# Side-chain swaps in a minibinder against archaeal SepF

The target was the archaeal cell division protein SepF, or possibly one domain of it: MALDFLKSEENDEPTPDNSEFVELDAEPSDAENRDVTIRAETLNELDDVDRAQKHLRNGDIVWVNIKQLRGRDMSNLKRAVKRLRKTVQSVDGDMAGVDEDWIIASPSYASIARSEG

The starting binder was an 82-residue minibinder: SANSLIALKSKLKGALFWIRIYSEELEERLKELMEKVSSFSEEQKEKVSEVADRVDKAGGDLSEEEAEKIIKELEEIAKENN

Predicted complex (target, then binder):
Amino acid sequence: MALDFLKSEENDEPTPDNSEFVELDAEPSDAENRDVTIRAETLNELDDVDRAQKHLRNGDIVWVNIKQLRGRDMSNLKRAVKRLRKTVQSVDGDMAGVDEDWIIASPSYASIARSEG
Amino acid sequence: SANSLIALKSKLKGALFWIRIYSEELEERLKELMEKVSSFSEEQKEKVSEVADRVDKAGGDLSEEEAEKIIKELEEIAKENN
């Protein structure tokens, strides 16, 4: 009989998909069509910075919350910040503090605007 | 714009972020300076703004020695009373 090969993978079951149906900000028209990911990471211990470093090397913008680590171990916070800074330098990126608890870091394609003036 | 004490305070909060990573003493000294900024002369505010711009430009590449030097410089500006 017909190898319902076309029908067998035909899952007529309606997948409630299309998550991207409400994609609201992608403007591929004249903007860059890059898929930019922004990651949020929280540092509870020194080695947590490894995830931020990996994401930054992979081209993501990272938001790093330092509140927990600063409250528990300032020496390890200094070490984490140094590691992150070196990675930012190695990718020719940018890095800035926001409020009291966040560091934002970006790869070379993005800059972090500062000063209000 | 020197109009904006708010803008100057915002610059100093950015500097405070990096300074506090180095020591609580330097953080407290900068906070004390920030409490006085509204009473600084326009010349003092301009000098403070230039120092804060240097801290922002250094960003995460600020050494502890540079942080102490910056705080001392700000303290000298704050003493330009009269």
């Amino acid at each position: 009989m017909a190898l319902d090969f076309l029908k067998s993978e035909e899952n007529d079951e309606p997948t409630p998909d299309n998550s991207e149906f409400v994609e609201l900000d992608a403007e591929p028209s004249d903007a860059e069509n890059r898929d930019v990911t922004i990651r949020a990471e929280t540092l509870n211990e020194l080695d947590d910075v490894d995830r931020a470093q990996k994401h930054l090397r992979n081209g993501d913008i990272v938001w790093v919350n330092i509140k927990q680590l600063r409250g528990r171990d300032m020496s390890n916070l200094k070490r984490a910040v140094k590691r992150l800074r070196k990675t930012v330098q190695s990718v020719d990126g940018d890095m800035a503090g926001v409020d009291e608890d966040w560091i934002i870091a970006s790869p070379s394609y993005a800059s972090i605007a500062r000063s209000e003036g | 714009s020197a109009n904006s004490l708010i803008a100057l305070k915002s610059k100093l909060k950015g500097a405070l972020f990096w300074i506090r990573i180095y020591s609580e003493e330097l953080e407290e000294r900068l906070k004390e300076l920030m409490e006085k900024v509204s009473s600084f002369s326009e010349e003092q505010k301009e000098k403070v703004s230039e120092v804060a711009d240097r801290v922002d430009k250094a960003g995460g590449d600020l050494s502890e020695e540079e942080a102490e030097k910056i705080i001392k410089e700000l303290e000298e500006i704050a003493k330009e009373n009269n």

No experiments were used, so all structures and binding effects described here are computational predictions.

In the starting model, binder helix 1 lay across target strands and a neighboring helical surface. Binder F17 nestled among target I66, G97, E100, W102 and I103, while binder W18 covered target V81, M95 and A96, and binder I21 met target K78 and V81. Around this largely hydrophobic center, binder S10 hydrogen-bonded to target E116, binder R20 formed a salt bridge with target E100, and binder loop residue D61 rested against target R85.

Every swap was made in the binder. Each design was built from, and compared with, the best sequence up to that point, called the parent sequence.

## Design 1: F17Y

Predicted engagement of the target by the F17Y variant waned. Binder F17 had fitted against target I66, W102 and I103, but the tyrosine variant could not be placed reliably. Tyrosine adds only a hydroxyl, which suggests that this site lacked either room or a hydrogen-bond partner for it. The swap was dropped.

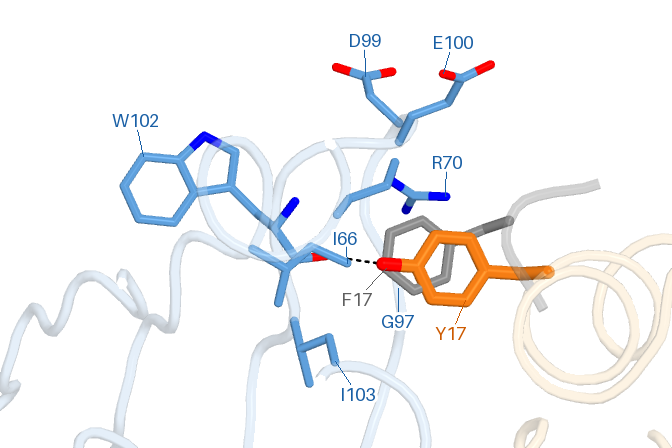
Binder swap F17Y, with the old side chain in gray, the new one in orange and target residues, including I66, W102 and I103, in blue. These views use one predicted model apiece and draw its polar contacts as dashes; the text follows the consensus of the predictions, so the two can differ.

## Design 2: F17S, I21N and D56T

According to the prediction, F17S, I21N and D56T made the binder far worse at holding the target, and none was kept. No dependable bound structure emerged. Small polar groups at binder positions 17 and 21 probably sacrificed hydrophobic packing, although the swap at helix 3 residue D56, which had grazed target R114, may also have contributed.

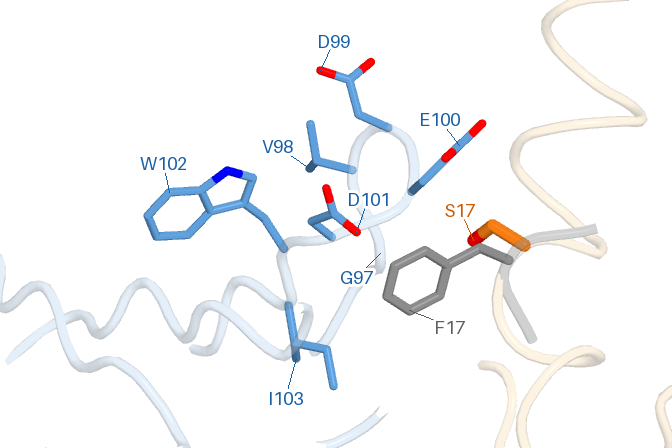
F17S, with the variant laid onto the earlier design's pose, beside target G97, W102 and I103.

## Design 3: S10Y, Y22Q and G60Y

S10Y, Y22Q and G60Y left the modelled hold on the target looser than that of the parent sequence, which stayed in place. Binder S10 had hydrogen-bonded to target E116, while binder Y22 and G60 had both brushed target R85. The new contacts were uncertain, but tyrosines replacing such small residues may have crowded the interface.

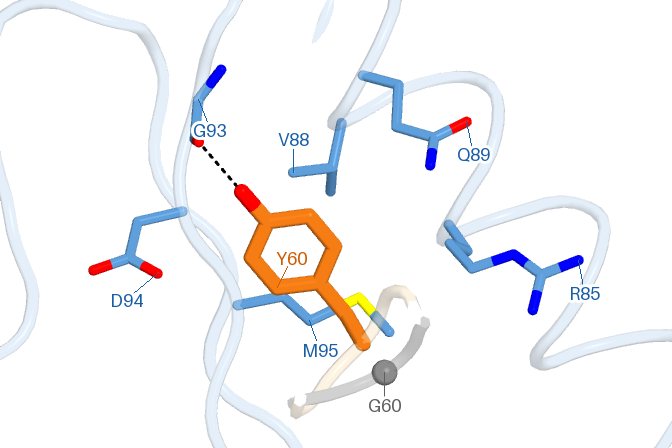
G60Y with target R85, V88, Q89 and M95.

## Design 4: I6L, K11Y and I21F

With I6L, K11Y and I21F, computed engagement of the target persisted essentially unchanged. Binder L6 gained contact with target E116, while binder Y11 found no steady partner. Binder F21 traded isoleucine's packing against target K78 and V81 for target I66 and L77, plus a backbone hydrogen bond to K78. Binder R20 also no longer sat near the like charge of target R70. These attractive-looking changes brought no net benefit, and the swaps were not carried forward.

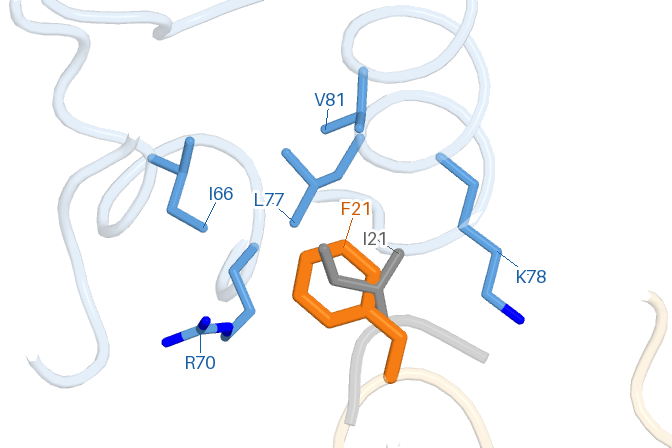
I21F with target I66, L77, K78 and V81.

## Design 5: R20Y and D56W

By the prediction, R20Y and D56W made the binder much worse at holding the target. The variant had no trustworthy placement and was set aside. Tyrosine could not reproduce the salt bridge from binder R20 to target E100, and tryptophan removed a negative charge near target R114. Either change could have eroded charge complementarity.

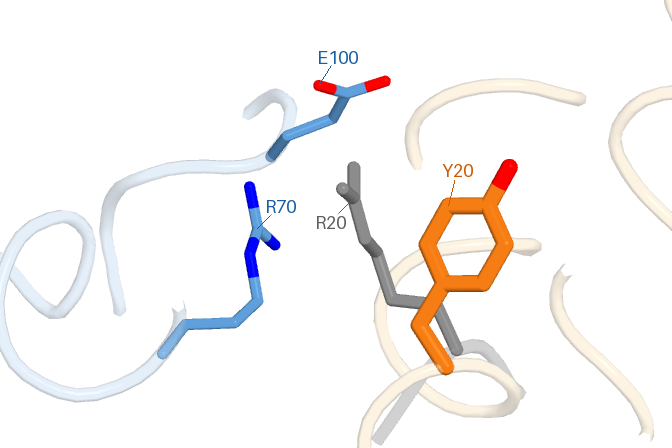
R20Y with target R70 and E100.

## Design 6: F17D and I21L

F17D and I21L left the expected hold far looser than the parent sequence's, and both were discarded. The model settled on no clear complex. Leucine preserved hydrophobic character near target V81, whereas aspartate put a negative charge where binder F17 had met target I103 and E100. That made F17D the likelier cause, though it was not tested alone.

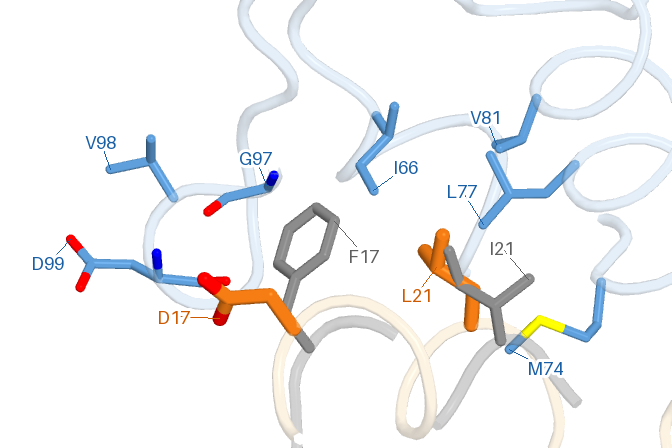
F17D and I21L with target I66, V81, G97 and D99.

## Design 7: G14Y

Predicted engagement of the target by the G14Y variant intensified. Binder G14 had made no steady contact, whereas the tyrosine lay against target R114. An aromatic ring suits arginine's long chain and flat, charged tip, and replacing glycine may also have steadied helix 1. This design became the parent sequence.

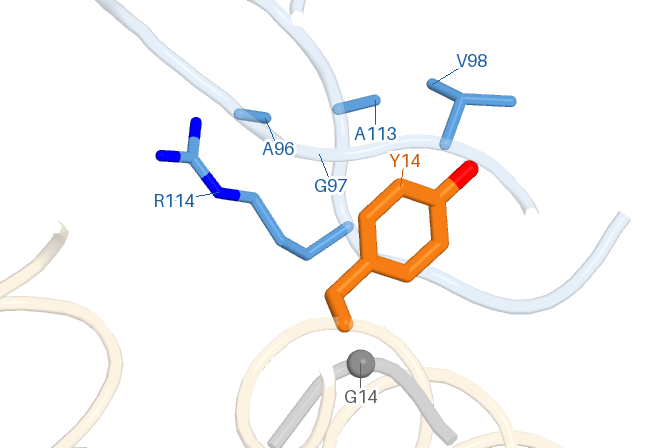
G14Y with target A96, V98 and R114.

## Design 8: F17Y and R20K

According to the calculation, F17Y and R20K made the binder worse at holding the target, so neither was retained. Binder Y17 lay along target G97, V98 and D99, losing phenylalanine's contacts with target E100, W102 and I103. Binder K20 formed a salt bridge with target E100 but lacked the backbone hydrogen bond to target R70 that arginine had made in the parent sequence. The ring's lost packing plausibly mattered, in keeping with design 1.

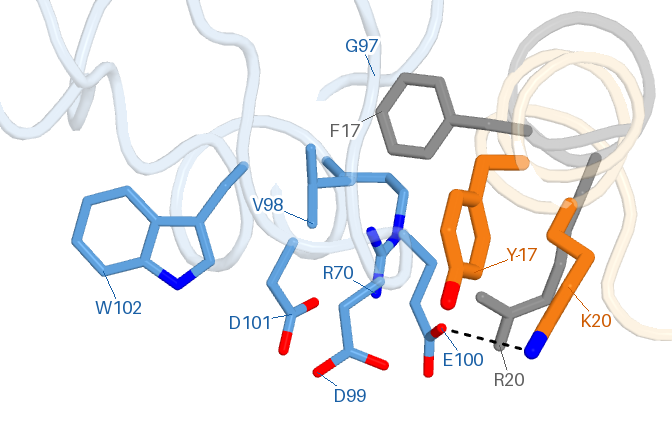
F17Y and R20K with target R70, V98, E100 and W102.

## Design 9: I21K, E27R and D61L

I21K, E27R and D61L left the predicted hold much looser, and the parent sequence stood. Binder I21 had touched target I66, binder E27 had sat near target E100, and binder D61 had formed a salt bridge with target R85. The variant's position was unresolved. Charging a hydrophobic position and removing that bridge may have outweighed any relief of repulsion near E100.

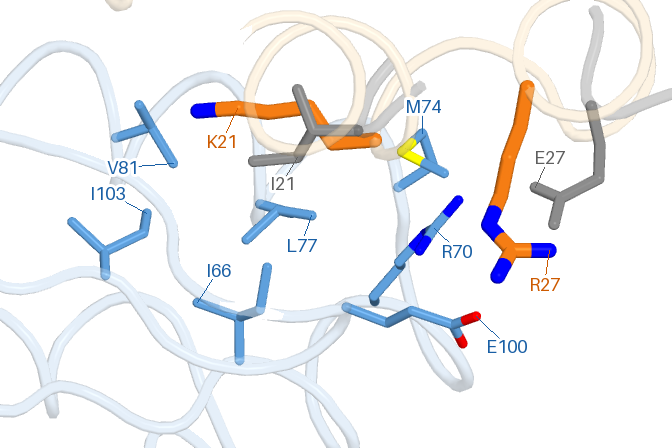
I21K and E27R, with the variant laid onto the earlier design's pose, beside target I66, R70 and E100.

## Design 10: G60Q

Modelled engagement of the target by the G60Q variant waned sharply, and the swap was dropped. Binder G60 had only skimmed target V81, R85 and M95, and the variant gave no reliable structure, so contacts did not explain the loss. The loop may have needed glycine's small size or its backbone freedom, which would also fit design 3.

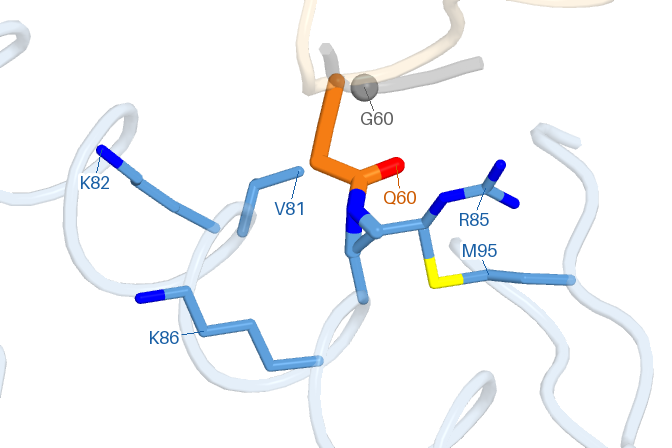
G60Q with target V81, R85 and M95.

## Design 11: A7G and E27V

The prediction was that A7G and E27V made the binder better at holding the target. Binder position 7 stayed in marginal contact with target E116. In helix 2, binder V27 had no steady partner, but the swap removed a negative charge near target E100. Elsewhere, binder I21 gained contact with target V81, and binder E64 lost a salt bridge to target K78. Reduced repulsion was a plausible explanation, although neither swap was isolated. Both entered the parent sequence.

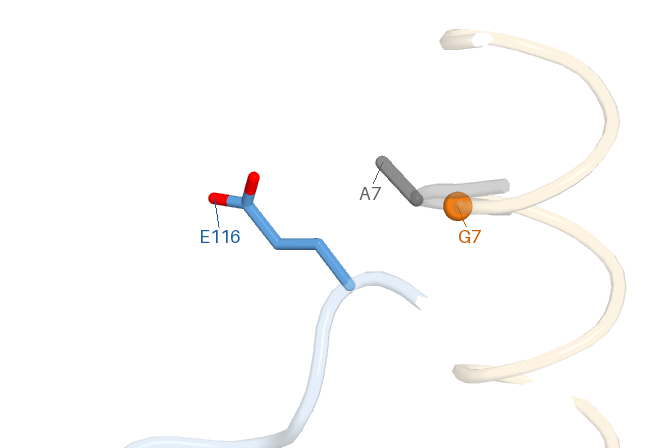
A7G with target E116.

## Design 12: F17Y

F17Y left the computed hold far looser than that of the updated parent sequence and was not kept. Binder F17 had been lodged among target I66, G97, V98, E100, W102 and I103, while the tyrosine variant lacked a credible placement. Gains elsewhere had apparently not made the hydroxyl any easier to accommodate.

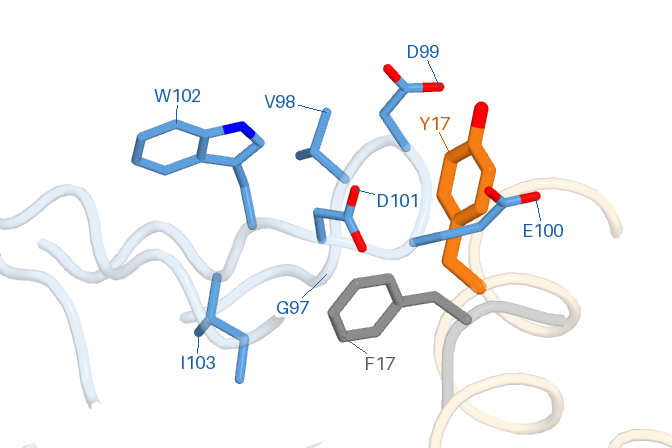
F17Y with target G97, V98, W102 and I103.

## Design 13: I6T, F17E and D56E

With I6T, F17E and D56E, predicted engagement fell steeply, and the design was abandoned. Binder I6 had touched target G117, and binder D56 had formed a salt bridge with target R114. The new contacts could not be established. D56E preserved its charge, so suspicion fell mainly on F17E, which put a carboxylate into a hydrophobic site bordered by target E100.

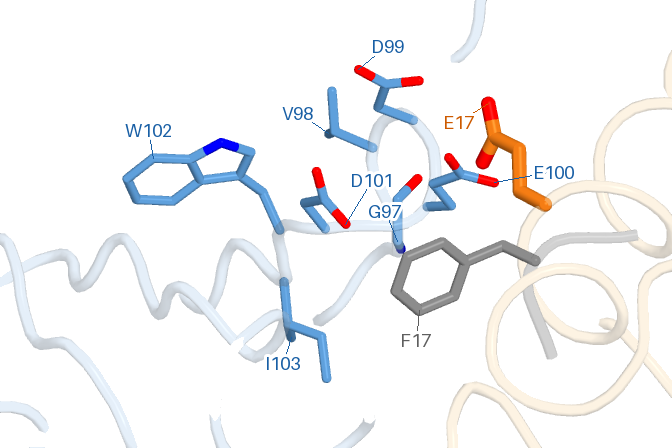
F17E with target D99, E100, W102 and I103.

## Design 14: W18F and D56K

According to the model, W18F and D56K made the binder far worse at holding the target. No convincing complex emerged, and neither swap was kept. The smaller ring may have left gaps where binder W18 had covered target M95, A96 and I103. Lysine, meanwhile, replaced the salt-bridge partner of target R114 with a potentially repulsive charge.

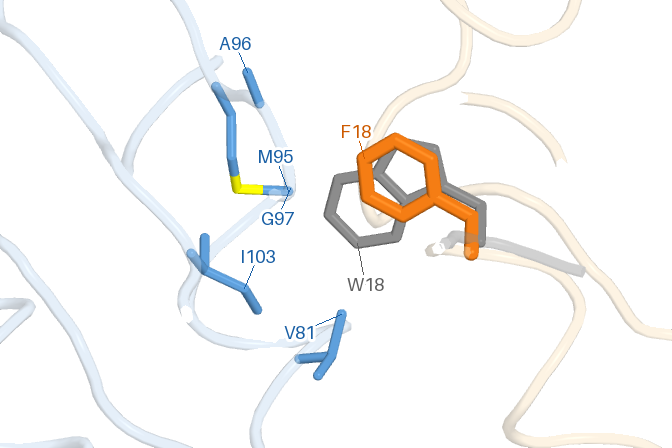
W18F, with the variant laid onto the earlier design's pose, beside target M95, A96 and I103.

## Design 15: I6T, G7A and G59W

I6T, G7A and G59W left the predicted hold tighter, and all three passed into the parent sequence. Binder G59 had lacked a steady partner, but W59 spread across target R85, V88, Q89, D94 and M95. It also made a backbone hydrogen bond to R85 and hydrogen-bonded to the backbone of M95. Binder T6 kept the contact with target G117, and the restored binder A7 pressed against target E116.

Binder D61 gained a salt bridge with target R85, while binder K57 lost its backbone hydrogen bond to that residue. Binder F17 and I21 lost packing against target V98 and V81, respectively. Tryptophan's broad ring, which can both pack and donate a hydrogen bond, offered a likely explanation, but no variant separated the swaps.

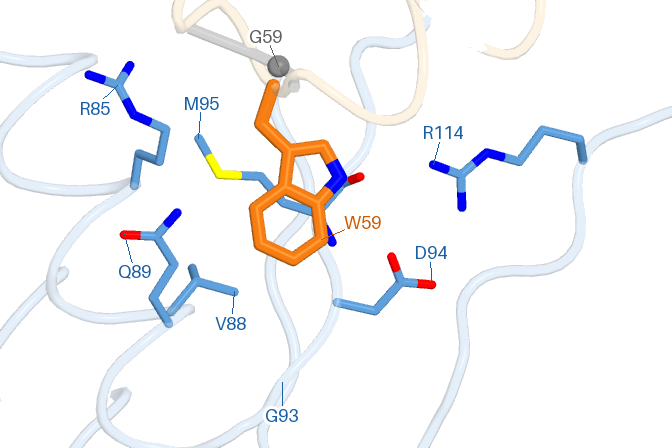
G59W with target R85, V88, Q89, D94 and M95.

## Design 16: I21Y

Expected engagement of the target by the I21Y variant waned, so isoleucine stayed. Binder I21 had lightly touched target M74, K78 and V81, and tyrosine likewise only grazed target L77, K78 and I103. Farther away, binder T6, A7 and S10 lost contacts along target S115 to G117, while binder S10 and D56 gained contacts with target R114, and binder Y14 with target A96. Helix 1 may have shifted unfavorably. Since phenylalanine was tolerated in design 4, ring size alone seemed an insufficient explanation.

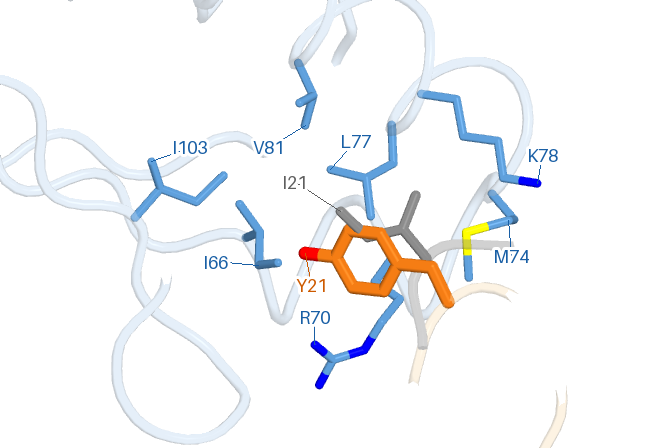
I21Y with target L77, K78, V81 and I103.

## Design 17: S10R

In the prediction, S10R made the binder worse at holding the target, and it was not adopted. Binder S10 had hydrogen-bonded to the backbone of target S115 and touched target E116, whereas arginine merely leaned on S115. Binder Y14 also lost its hydrogen bond to that backbone, and binder T6 and A7 lost their packing. The long side chain perhaps kept this target loop from approaching helix 1 closely.

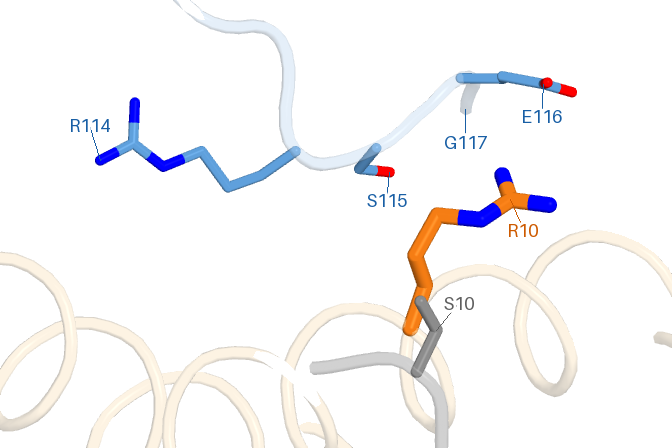
S10R with target R114, S115, E116 and G117.

## The highest-ranked design

Design 15 ranked best overall and was predicted to bind far better than the start. It carried I6T, G14Y, E27V and G59W, with position 7 back at alanine.

Its sequence was: SANSLTALKSKLKYALFWIRIYSEELVERLKELMEKVSSFSEEQKEKVSEVADRVDKAWGDLSEEEAEKIIKELEEIAKENN

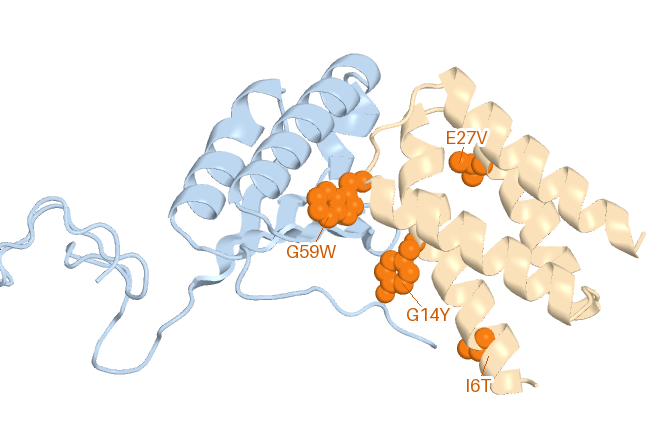
The whole final complex, with the target in pale blue, the binder in pale orange and side chains that differ from the start as orange spheres.

## What SepF wants from a binder

The predictions favored an aromatic center on binder helix 1: phenylalanine at 17 against target I66, W102 and I103, tryptophan at 18 over target M95 and A96, and tyrosine at 14 against target R114. Single swaps supported positions 14 and 17 most directly. Tryptophan at binder position 59 extended the interface toward target V88 and Q89, although its evidence came from a combined design.

At the edges, the favored model paired binder R20 with target E100, binder D56 with target R114, and binder D61 with target R85, and had a neutral residue at binder position 27. Small side chains at binder positions 6, 7 and 10 met the target loop from S115 to G117, with serine hydrogen-bonding to its backbone.

The predictions disfavored tyrosine at binder positions 17 and 21, arginine at 10 and glutamine in place of glycine at 60. Less directly, combined designs argued against small polar or charged residues at 17 and 21, and against removing the charges that formed salt bridges. Overall, they favored a close-fitting aromatic center bordered by complementary charges, with small residues wherever space appeared tight.